# Side-chain contacts between a minibinder and a Gordonia START domain protein

## The starting design

The starting design was a helical minibinder of 63 residues, modelled against the coenzyme Q-binding protein COQ10 START domain-containing protein from Gordonia. All structures and binding outcomes described here were computed rather than measured.

Target sequence: MGQISHENTVNAPIAKVWDYMSEVANLPNWMFGMSEMTPLSDQTRGEGAQFQSRMKVGARVDSVVEITRWVEGKEIDTASVSGFSNKTRWKLTEVDPDTTKISVEIEYNFPGGFAGKAIAKLVEPGVHAAVSASDHKLNNILTAL

Starting binder sequence: ETPEDIMLRAFYMEDDGYSPEEIVKFLKKKLEKLGYKIDFDKWLNAIKKTGSLLWAIIYLAYQ

This is the structural model for those sequences.
């Protein structure tokens, strides 16, 4: 069972950040390790919208996720409804007219765990680092690069 | 320098197009200073097999 709480800023107005991030299918463009975020429901925005999430490594970490909370312009929460157990919460806060803070909380559970392995101690730092590196990609996209 | 900091730099190397060999060489040098044991061939094969540094670590953890 893992938890990550992460905050970062991006050099873009909050409306621009919201417009990009609220299109949930954009996630593979900037999140390390993700290959797919494809609508499974007719609805693609708001509570109840569902997506097929696939990671580059294969089915072990694939999931169907559902949007569980939607606060327009401010917050999107998701939770897995099948497959790999994960929950996320994204919050946007305006720092100034050209700068937005993104707060993210992630809960995840790798099936079977990694007990007794020395490399297991790198998994959580590795996941956190991947989330942090994804912020850099997102910032580049949002600044029109 | 923490394991997270070292991993972050390795993810930037991956995004910048460094080869798997270059990334593992960097990780071995840095992480072994912190007391980890890094088998170059195992890590290289894991990156080549998964196509991703993140999933290579997870793959190795499941082995």
């Amino acid at each position: 069972m893992g938890q990550i709480s992460h905050e970062n800023t991006v050099n873009a107005p909050i409306a621009k950040v919201w417009d990009y991030m609220s299109e949930v299918a954009n996630l593979p463009n900037w999140m390390f390790g993700m290959s797919e975020m494809t609508p499974l429901s007719d609805q693609t925005r708001g509570e109840g919208a569902q997506f097929q999430s696939r990671m580059k490594v294969g089915a072990r970490v694939d999931s169907v996720v559902e949007i569980t909370r939607w606060v327009e312009g401010k917050e999107i929460d998701t939770a897995s409804v099948s497959g790999f157990s994960n929950k996320t919460r994204w919050k946007l806060t305006e720092v100034d007219p050209d700068t937005t803070k993104i707060s993210v909380e992630i809960e995840y559970n790798f099936p079977g765990g990694f007990a007794g392995k020395a490399i297991a101690k790198l998994v959580e730092p590795g996941v956190h680092a991947a989330v942090s590196a994804s912020d850099h990609k997102l910032n580049n996209i949002l600044t029109a690069l | 320098e923490t394991p997270e900091d070292i991993m972050l730099r390795a993810f930037y190397m991956e995004d910048d197009g460094y080869s798997p060999e270059e990334i593992v060489k960097f990780l071995k040098k840095k992480l072994e200073k912190l007391g980890y044991k890094i088998d170059f061939d195992k890590w290289l094969n894991a990156i080549k097999k998964t196509g991703s540094l993140l999933w290579a670590i997870i793959y190795l953890a499941y082995q």

Binder helix 1 lay along the target helix from Gly126 to Lys137 and also touched target Phe32. Binder helix 4 met target Ile119, Leu122 and Val123, together with the loops around Gly33, Val57 and Phe110. Between these helices, binder Leu31, Tyr36 and Trp43 converged on target Leu122. Each design below carried substitutions in the binder and was compared with its parent, the best design up to that point.

## The two ends of the binder and the Leu122 patch

The first design combined P3K, E4A and Y36F. Pro3 had grazed target Leu122 and Pro125, Glu4 had hydrogen-bonded to target His128, and Tyr36 had rested on target Leu122. It was predicted to bind far worse and could not be placed reliably on the target. Alanine cannot form the side-chain hydrogen bond, but the loss could not be traced to one substitution.

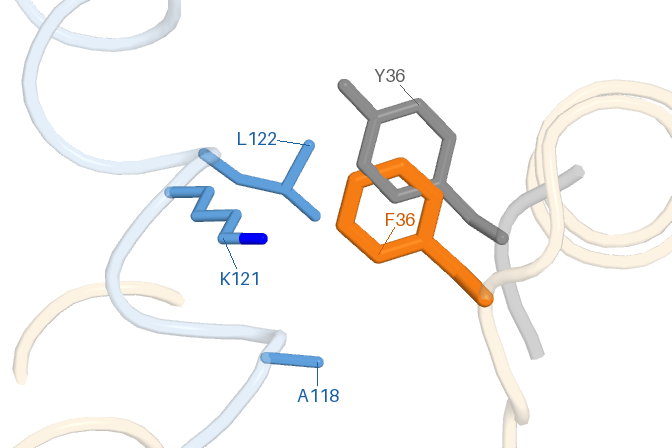
The Y36F site near target Ala118, Lys121 and Leu122, with the old side chain in gray, the new one in orange and target residues in blue. These views use one predicted model apiece and draw its polar contacts as dashes; a bond that most other predictions lack is treated as absent in the text.

L8I, Y12S and Y62Q were tested together. Leu8 had touched target Ala129, Ser132 and Ala133, and Tyr12 target Ala133 and His136. Tyr62 had lain against target Arg60, Pro111 and Phe114, with hydrogen bonds to Pro111 and Lys117. Computed binding went down sharply, and no dependable pose emerged. Exchanging two aromatic rings for polar groups may have removed too much packing surface.

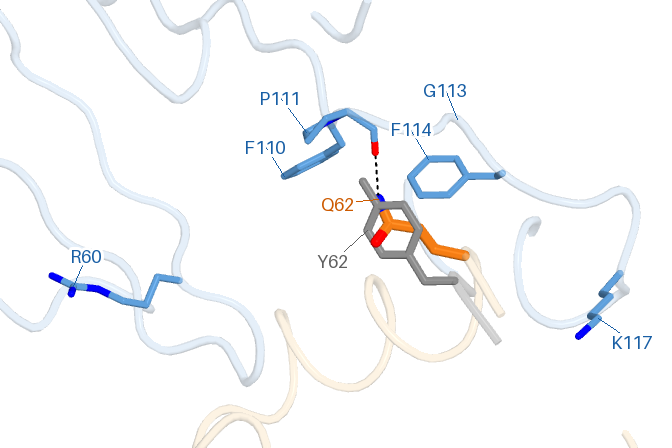
Y62Q beside target Arg60, Pro111, Phe114 and Lys117.

L31M and A61I altered the leucine on target Leu122 and an alanine that touched target Phe114 and bonded through its backbone to Lys117. The design scored far below the parent, with an uncertain binding mode. A branched isoleucine might have crowded the space that alanine occupied, although Met31 could also have contributed.

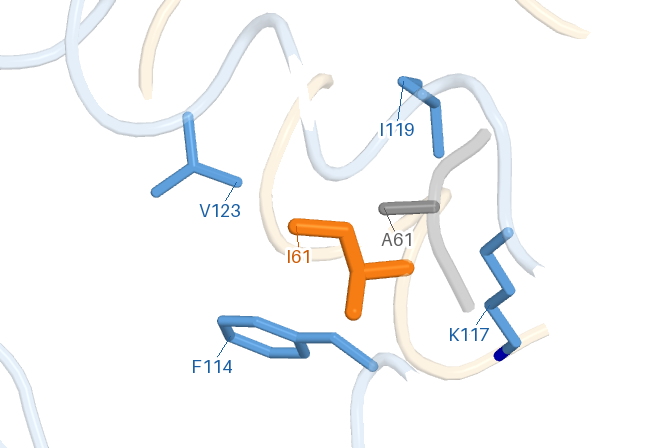
A61I among target Phe114, Lys117, Ile119 and Val123.

Y12F removed the hydroxyl from the ring lying on target Ala133 and His136. It was predicted to be neutral and was not retained. Phe12 kept both contacts, suggesting that the hydroxyl contributed little. At the far end of the interface, binder Ala61 and Tyr62 lost their backbone hydrogen bonds to target Lys117.

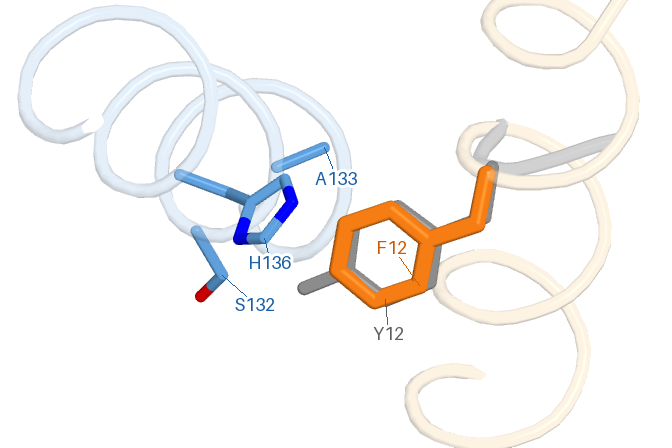
Y12F next to target Ser132, Ala133 and His136.

## The middle of helix 4 and the face of helix 1

I57L and I58F replaced adjacent isoleucines, the former on target Leu122 and Val123 and the latter on target Phe110. This design was predicted to bind better and became the parent. Leu57 preserved its predecessor's contacts, while Phe58 reached target Tyr108, Phe110, Phe114, Val123 and Val127. The ring probably filled this hydrophobic pocket more completely, outweighing some contacts lost by nearby binder residues, but neither substitution was tested alone.

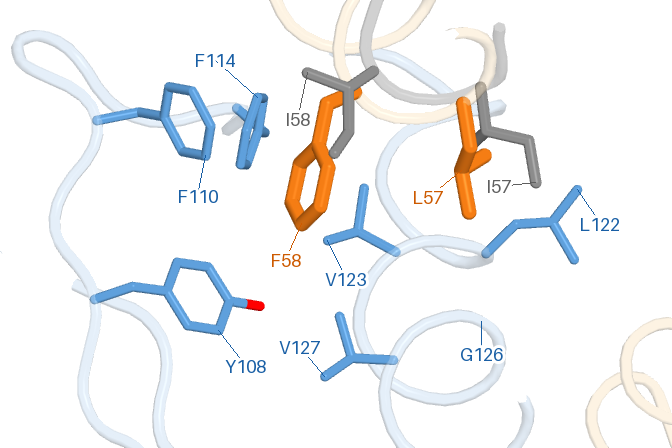
I58F and I57L with target Tyr108, Phe110, Phe114, Leu122, Val123 and Val127.

In the new parent, Pro3 touched target Pro125, and Glu4 lay against target Pro125, His128 and Ala129. Introducing P3A and E4R was expected to reduce affinity greatly. Ala3 made only glancing contact, whereas Arg4 kept the glutamate's packing and hydrogen-bonded to His128. These contacts did not explain so large a decline.

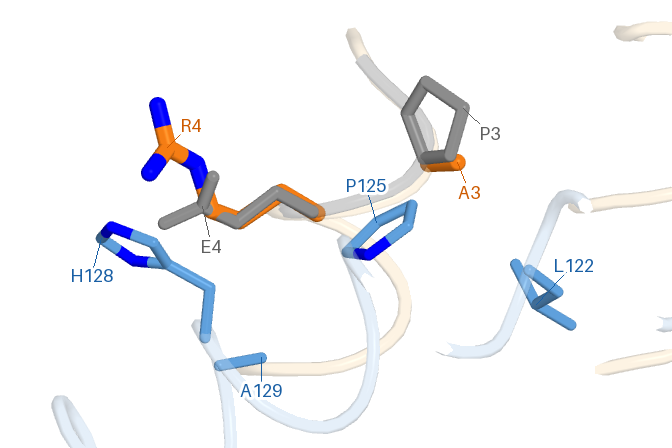
E4R and P3A near target Pro125, His128 and Ala129.

P3A was then combined with L8Y and Y12I, changing the residues on target Pro125, on Ala129, Ser132 and Ala133, and on Ala133 and His136, respectively. Computed binding went up, and all three were carried forward. Tyr8 covered target Ser132 and Ala133, Ile12 kept the tyrosine's partners, and Ala3 again made little contact. Binder Met7 also reached target Leu122, and binder Leu60 formed a backbone hydrogen bond to target Lys117. Moving the aromatic ring one helical turn may have improved the fit against these small target side chains. The tolerance of Ala3 here pointed to Arg4 as the likelier liability in the preceding design.

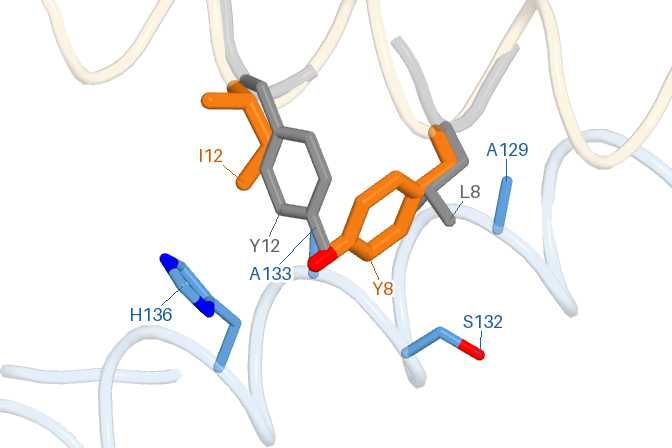
L8Y and Y12I along target Ala129, Ser132, Ala133 and His136.

## The target helix from Leu122 to Lys137

The next design paired Y8L, at the contact with target Ser132 and Ala133, with L31I, at the contact with target Leu122. It scored far below the parent. Both new residues kept those partners, but binder Phe11 and Ile12 lost target Ala133, and binder Met7 lost target Leu122. Despite gains elsewhere, helix 1 appeared to sit less well, for which either substitution could have been responsible.

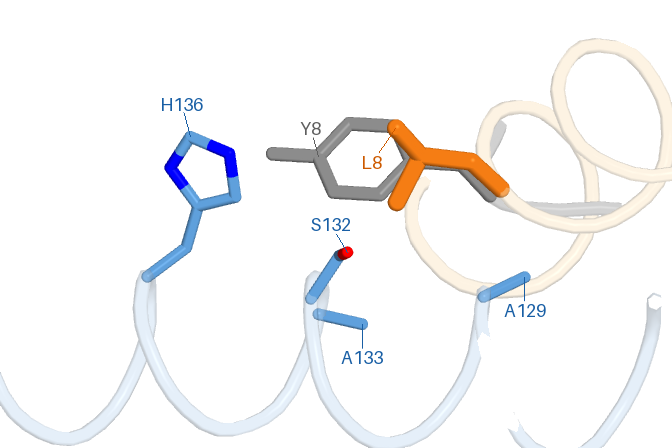
Y8L opposite target Ala129, Ser132, Ala133 and His136.

E4D and Y36D placed aspartates where Glu4 had met target Pro125, His128 and Ala129 and where Tyr36 had covered target Leu122. The pair was predicted to be deleterious. Asp4 hydrogen-bonded to His128 but reached neither of the other residues, and Asp36 made no persistent contact. The short, charged side chains probably left nonpolar target surface uncovered.

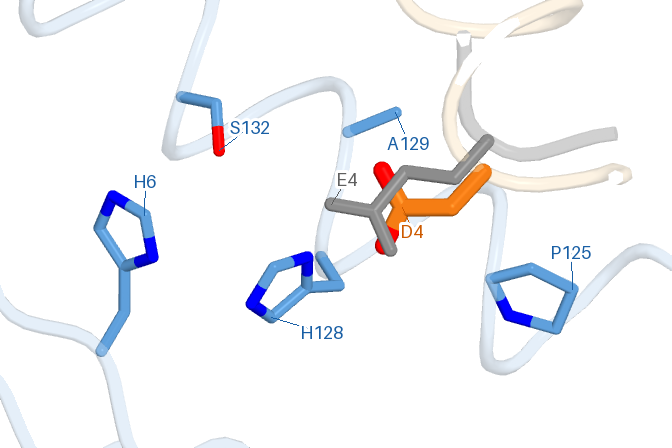
E4D beside target Pro125, His128 and Ala129.

Y8W and I12Y enlarged the side chains facing target Ser132, Ala133 and His136. The design was predicted to bind much worse. Tyr12 kept the isoleucine's contacts, but Trp8 lay on target Ala129 and Ser132, and both it and binder Phe11 were out of contact with Ala133. Two bulky rings a turn apart may have prevented the helices from approaching closely.

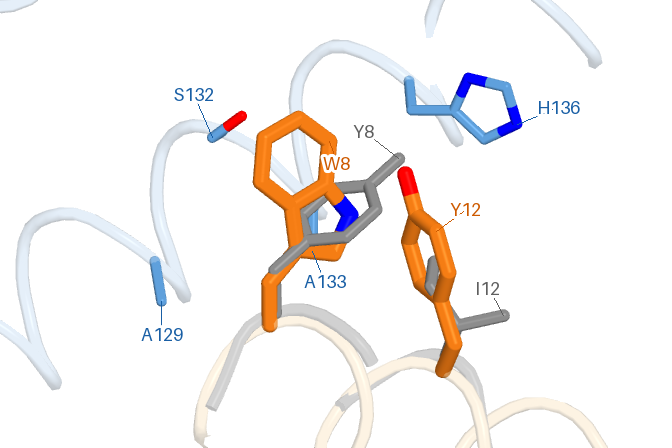
Y8W and I12Y against target Ala129, Ser132, Ala133 and His136.

Another design joined E4D, at the contact around target His128, with E14K and L57H. Glu14 had only brushed target Phe32, while Leu57 had packed against target Leu122 and Val123. Computed binding fell steeply, and the model gave no trustworthy arrangement of the complex. A polar histidine on that hydrophobic surface was a plausible cause, though not an isolated one.

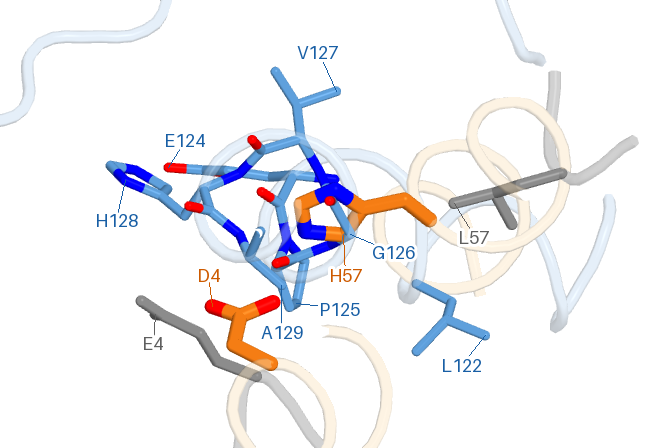
L57H and E4D, superimposed on the parent's pose, near target Leu122, Pro125, His128 and Ala129.

F11L and E14Q changed the ring lying on target Phe32, Ala129, Ala130 and Ala133 and the glutamate at the edge of Phe32. This combination was expected to reduce affinity. Leu11 touched the same residues, while Gln14 had no lasting contact. Leucine may have filled the space over the target alanines less fully than phenylalanine.

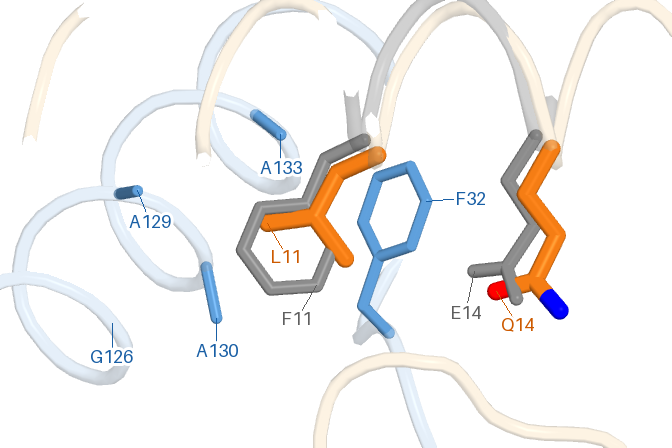
F11L and E14Q near target Phe32, Ala129, Ala130 and Ala133.

D15T, L31F and L57A were introduced together. Asp15 had touched target Phe32 and formed a salt bridge with target Lys137, Leu31 had met target Leu122, and Leu57 had met both Leu122 and Val123. The design scored far below the parent and had no well-defined pose. Losing the charge pair, adding bulk at position 31 and removing it at position 57 could each have contributed.

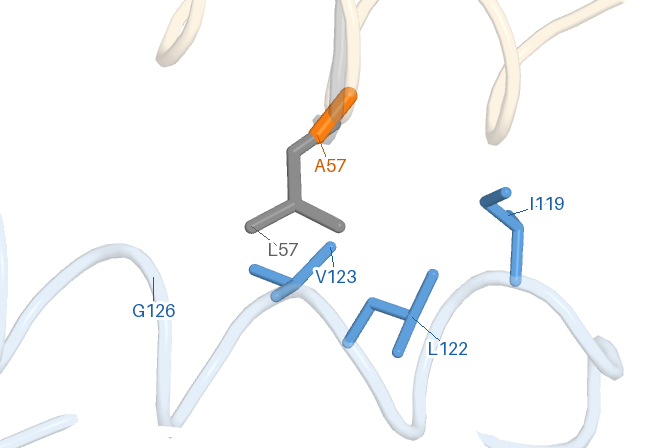
L57A facing target Ile119, Leu122, Val123 and Gly126.

## The Gly33 loop and the His128 edge

W55N replaced a tryptophan that hydrogen-bonded to the backbone of target Gly33 and packed against target Gly33, Met55, Val57, Val61 and Phe110. The substitution was expected to enhance affinity, and the design became the parent. Asn55 kept the Gly33 bond, still touched Val57 and added a hydrogen bond to target Ser35. Binder Ile38 came to rest on target Ala118, Ile119 and Leu122, although the salt bridge from binder Asp15 was lost. The compact amide apparently suited the polar groups of this site and may have let the binder settle differently.

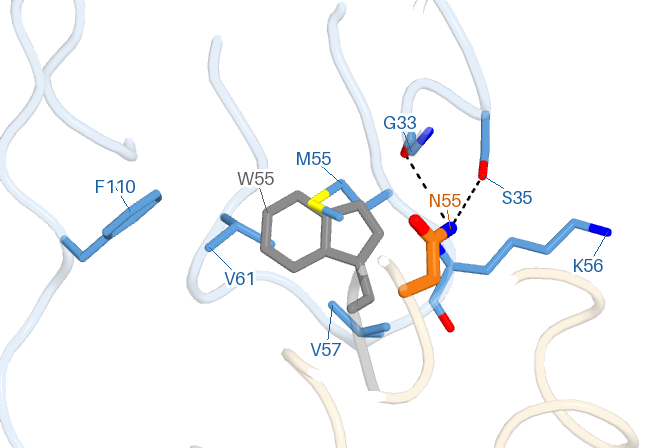
W55N among target Gly33, Ser35, Met55, Val57, Val61 and Phe110.

E4R was next tested alone, replacing the glutamate on target Pro125, His128 and Ala129. Computed binding went down. Arg4 hydrogen-bonded to His128 but lost Ala129, and binder Ile38 lost its new contacts. Arginine had now accompanied a decline in two parents despite that hydrogen bond, so the bond was evidently a poor guide to the outcome.

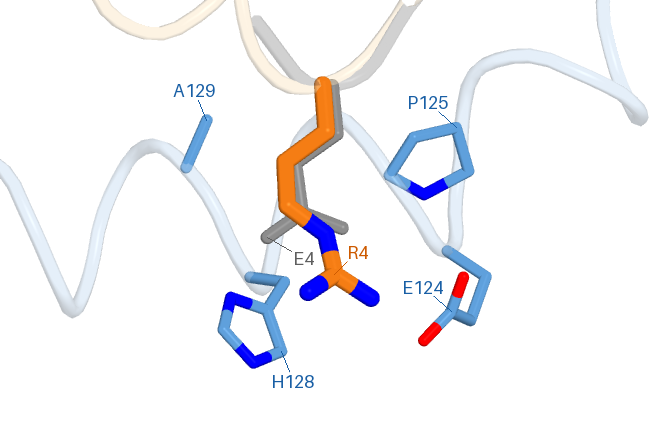
E4R beside target Pro125, His128 and Ala129.

E4K put a lysine into the same site around target His128. The design scored level with the parent, which was kept. Lys4 packed against His128 and Ala129 but not Pro125. Positive charge alone therefore seemed unlikely to explain the arginine result, and the bulk of the guanidinium group may have mattered more.

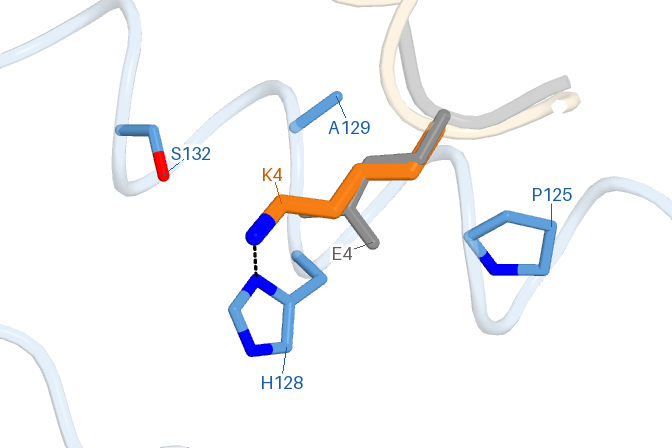
E4K near target Pro125, His128, Ala129 and Ser132.

N55D exchanged the amide bonded to target Gly33 and Ser35 for a carboxylate. It was predicted to be deleterious. Asp55 lost both bonds, instead touching target Lys56 and hydrogen-bonding to the backbone of target Gly58, while binder Leu54 and Phe58 lost target Met55. Unlike tryptophan and asparagine, charged aspartate has no side-chain hydrogen-bond donor, which probably cost it the Gly33 interaction.

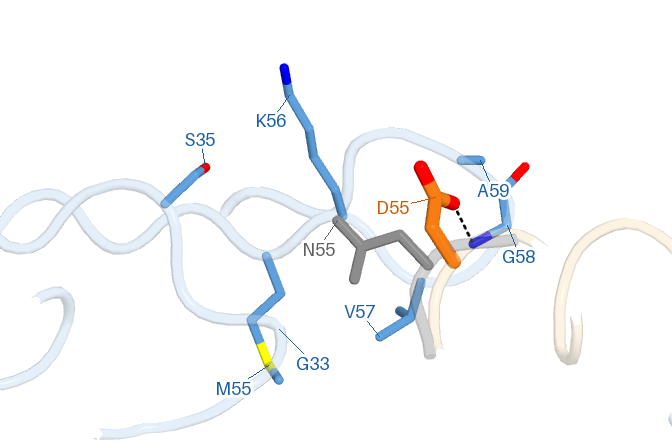
N55D with target Gly33, Ser35, Lys56, Val57 and Gly58.

I38Y and N55T changed the isoleucine on target Ala118, Ile119 and Leu122 and the asparagine at target Gly33 and Ser35. The design was predicted to bind far worse. Tyr38 retained the packing and added a bond to the Ala118 backbone, whereas Thr55 touched only target Val57. Threonine's hydroxyl may have been unable to reach the asparagine's partners, though a cost from Tyr38 could not be excluded.

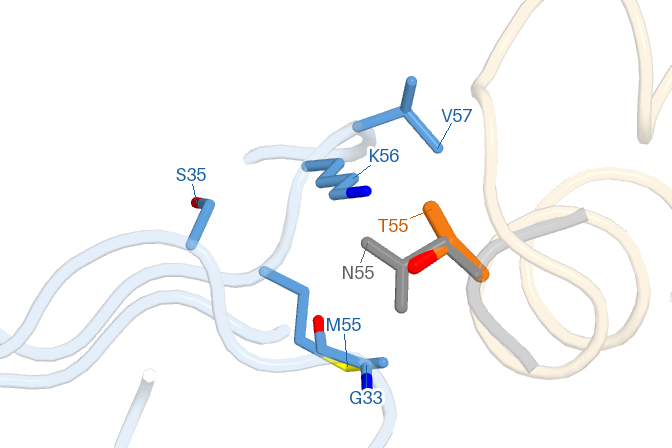
N55T near target Gly33, Ser35, Lys56 and Val57.

E4T, N55V and F58R altered the contact around target His128, the bonds to target Gly33 and Ser35, and the ring then enclosed by target Met55, Val61, Phe110, Val123 and Val127. Computed binding dropped greatly, and the binder's position was unresolved. Valine's side chain cannot hydrogen-bond and arginine would bring a charge into a nonpolar pocket, so either might have disrupted the interface.

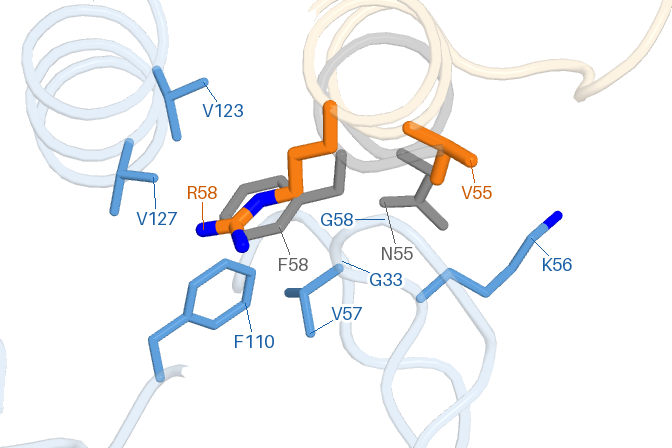
F58R and N55V among target Gly33, Val57, Phe110, Val123 and Val127.

## The interface as a whole

The best design overall carried P3A, L8Y, Y12I, W55N, I57L and I58F. It was predicted to bind far better than the starting design, and its interface was modelled with confidence.

Final binder sequence: ETAEDIMYRAFIMEDDGYSPEEIVKFLKKKLEKLGYKIDFDKWLNAIKKTGSLLNALFYLAYQ

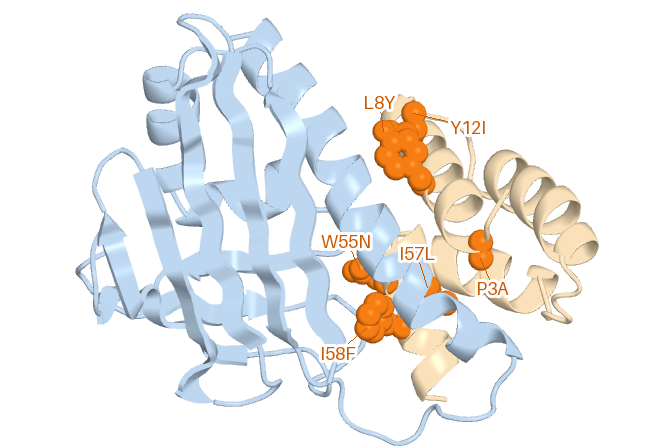
The final complex, with the target in pale blue, the binder in pale orange and side chains that differ from the start as orange spheres.

The predictions favored a largely hydrophobic interface with one precisely placed polar group. On binder helix 4, this meant an aromatic ring at position 58 in the pocket around target Phe110, leucine at 57 on target Leu122 and Val123, and asparagine at 55 bonding to target Gly33 and Ser35. Binder Leu31, Tyr36, Ile38 and Trp43 covered target Leu122, while binder Ala61 and Tyr62 met target Phe114. On helix 1, the favored pattern was aromatic residues at positions 8 and 11 with a smaller isoleucine at 12, and either glutamate or lysine at position 4.

Single substitutions argued against arginine at position 4 and aspartate at 55. Combined substitutions, whose evidence was less specific, argued against polar or charged residues at 36, 57 and 58, a smaller side chain at 11, and tryptophan at 8 together with tyrosine at 12.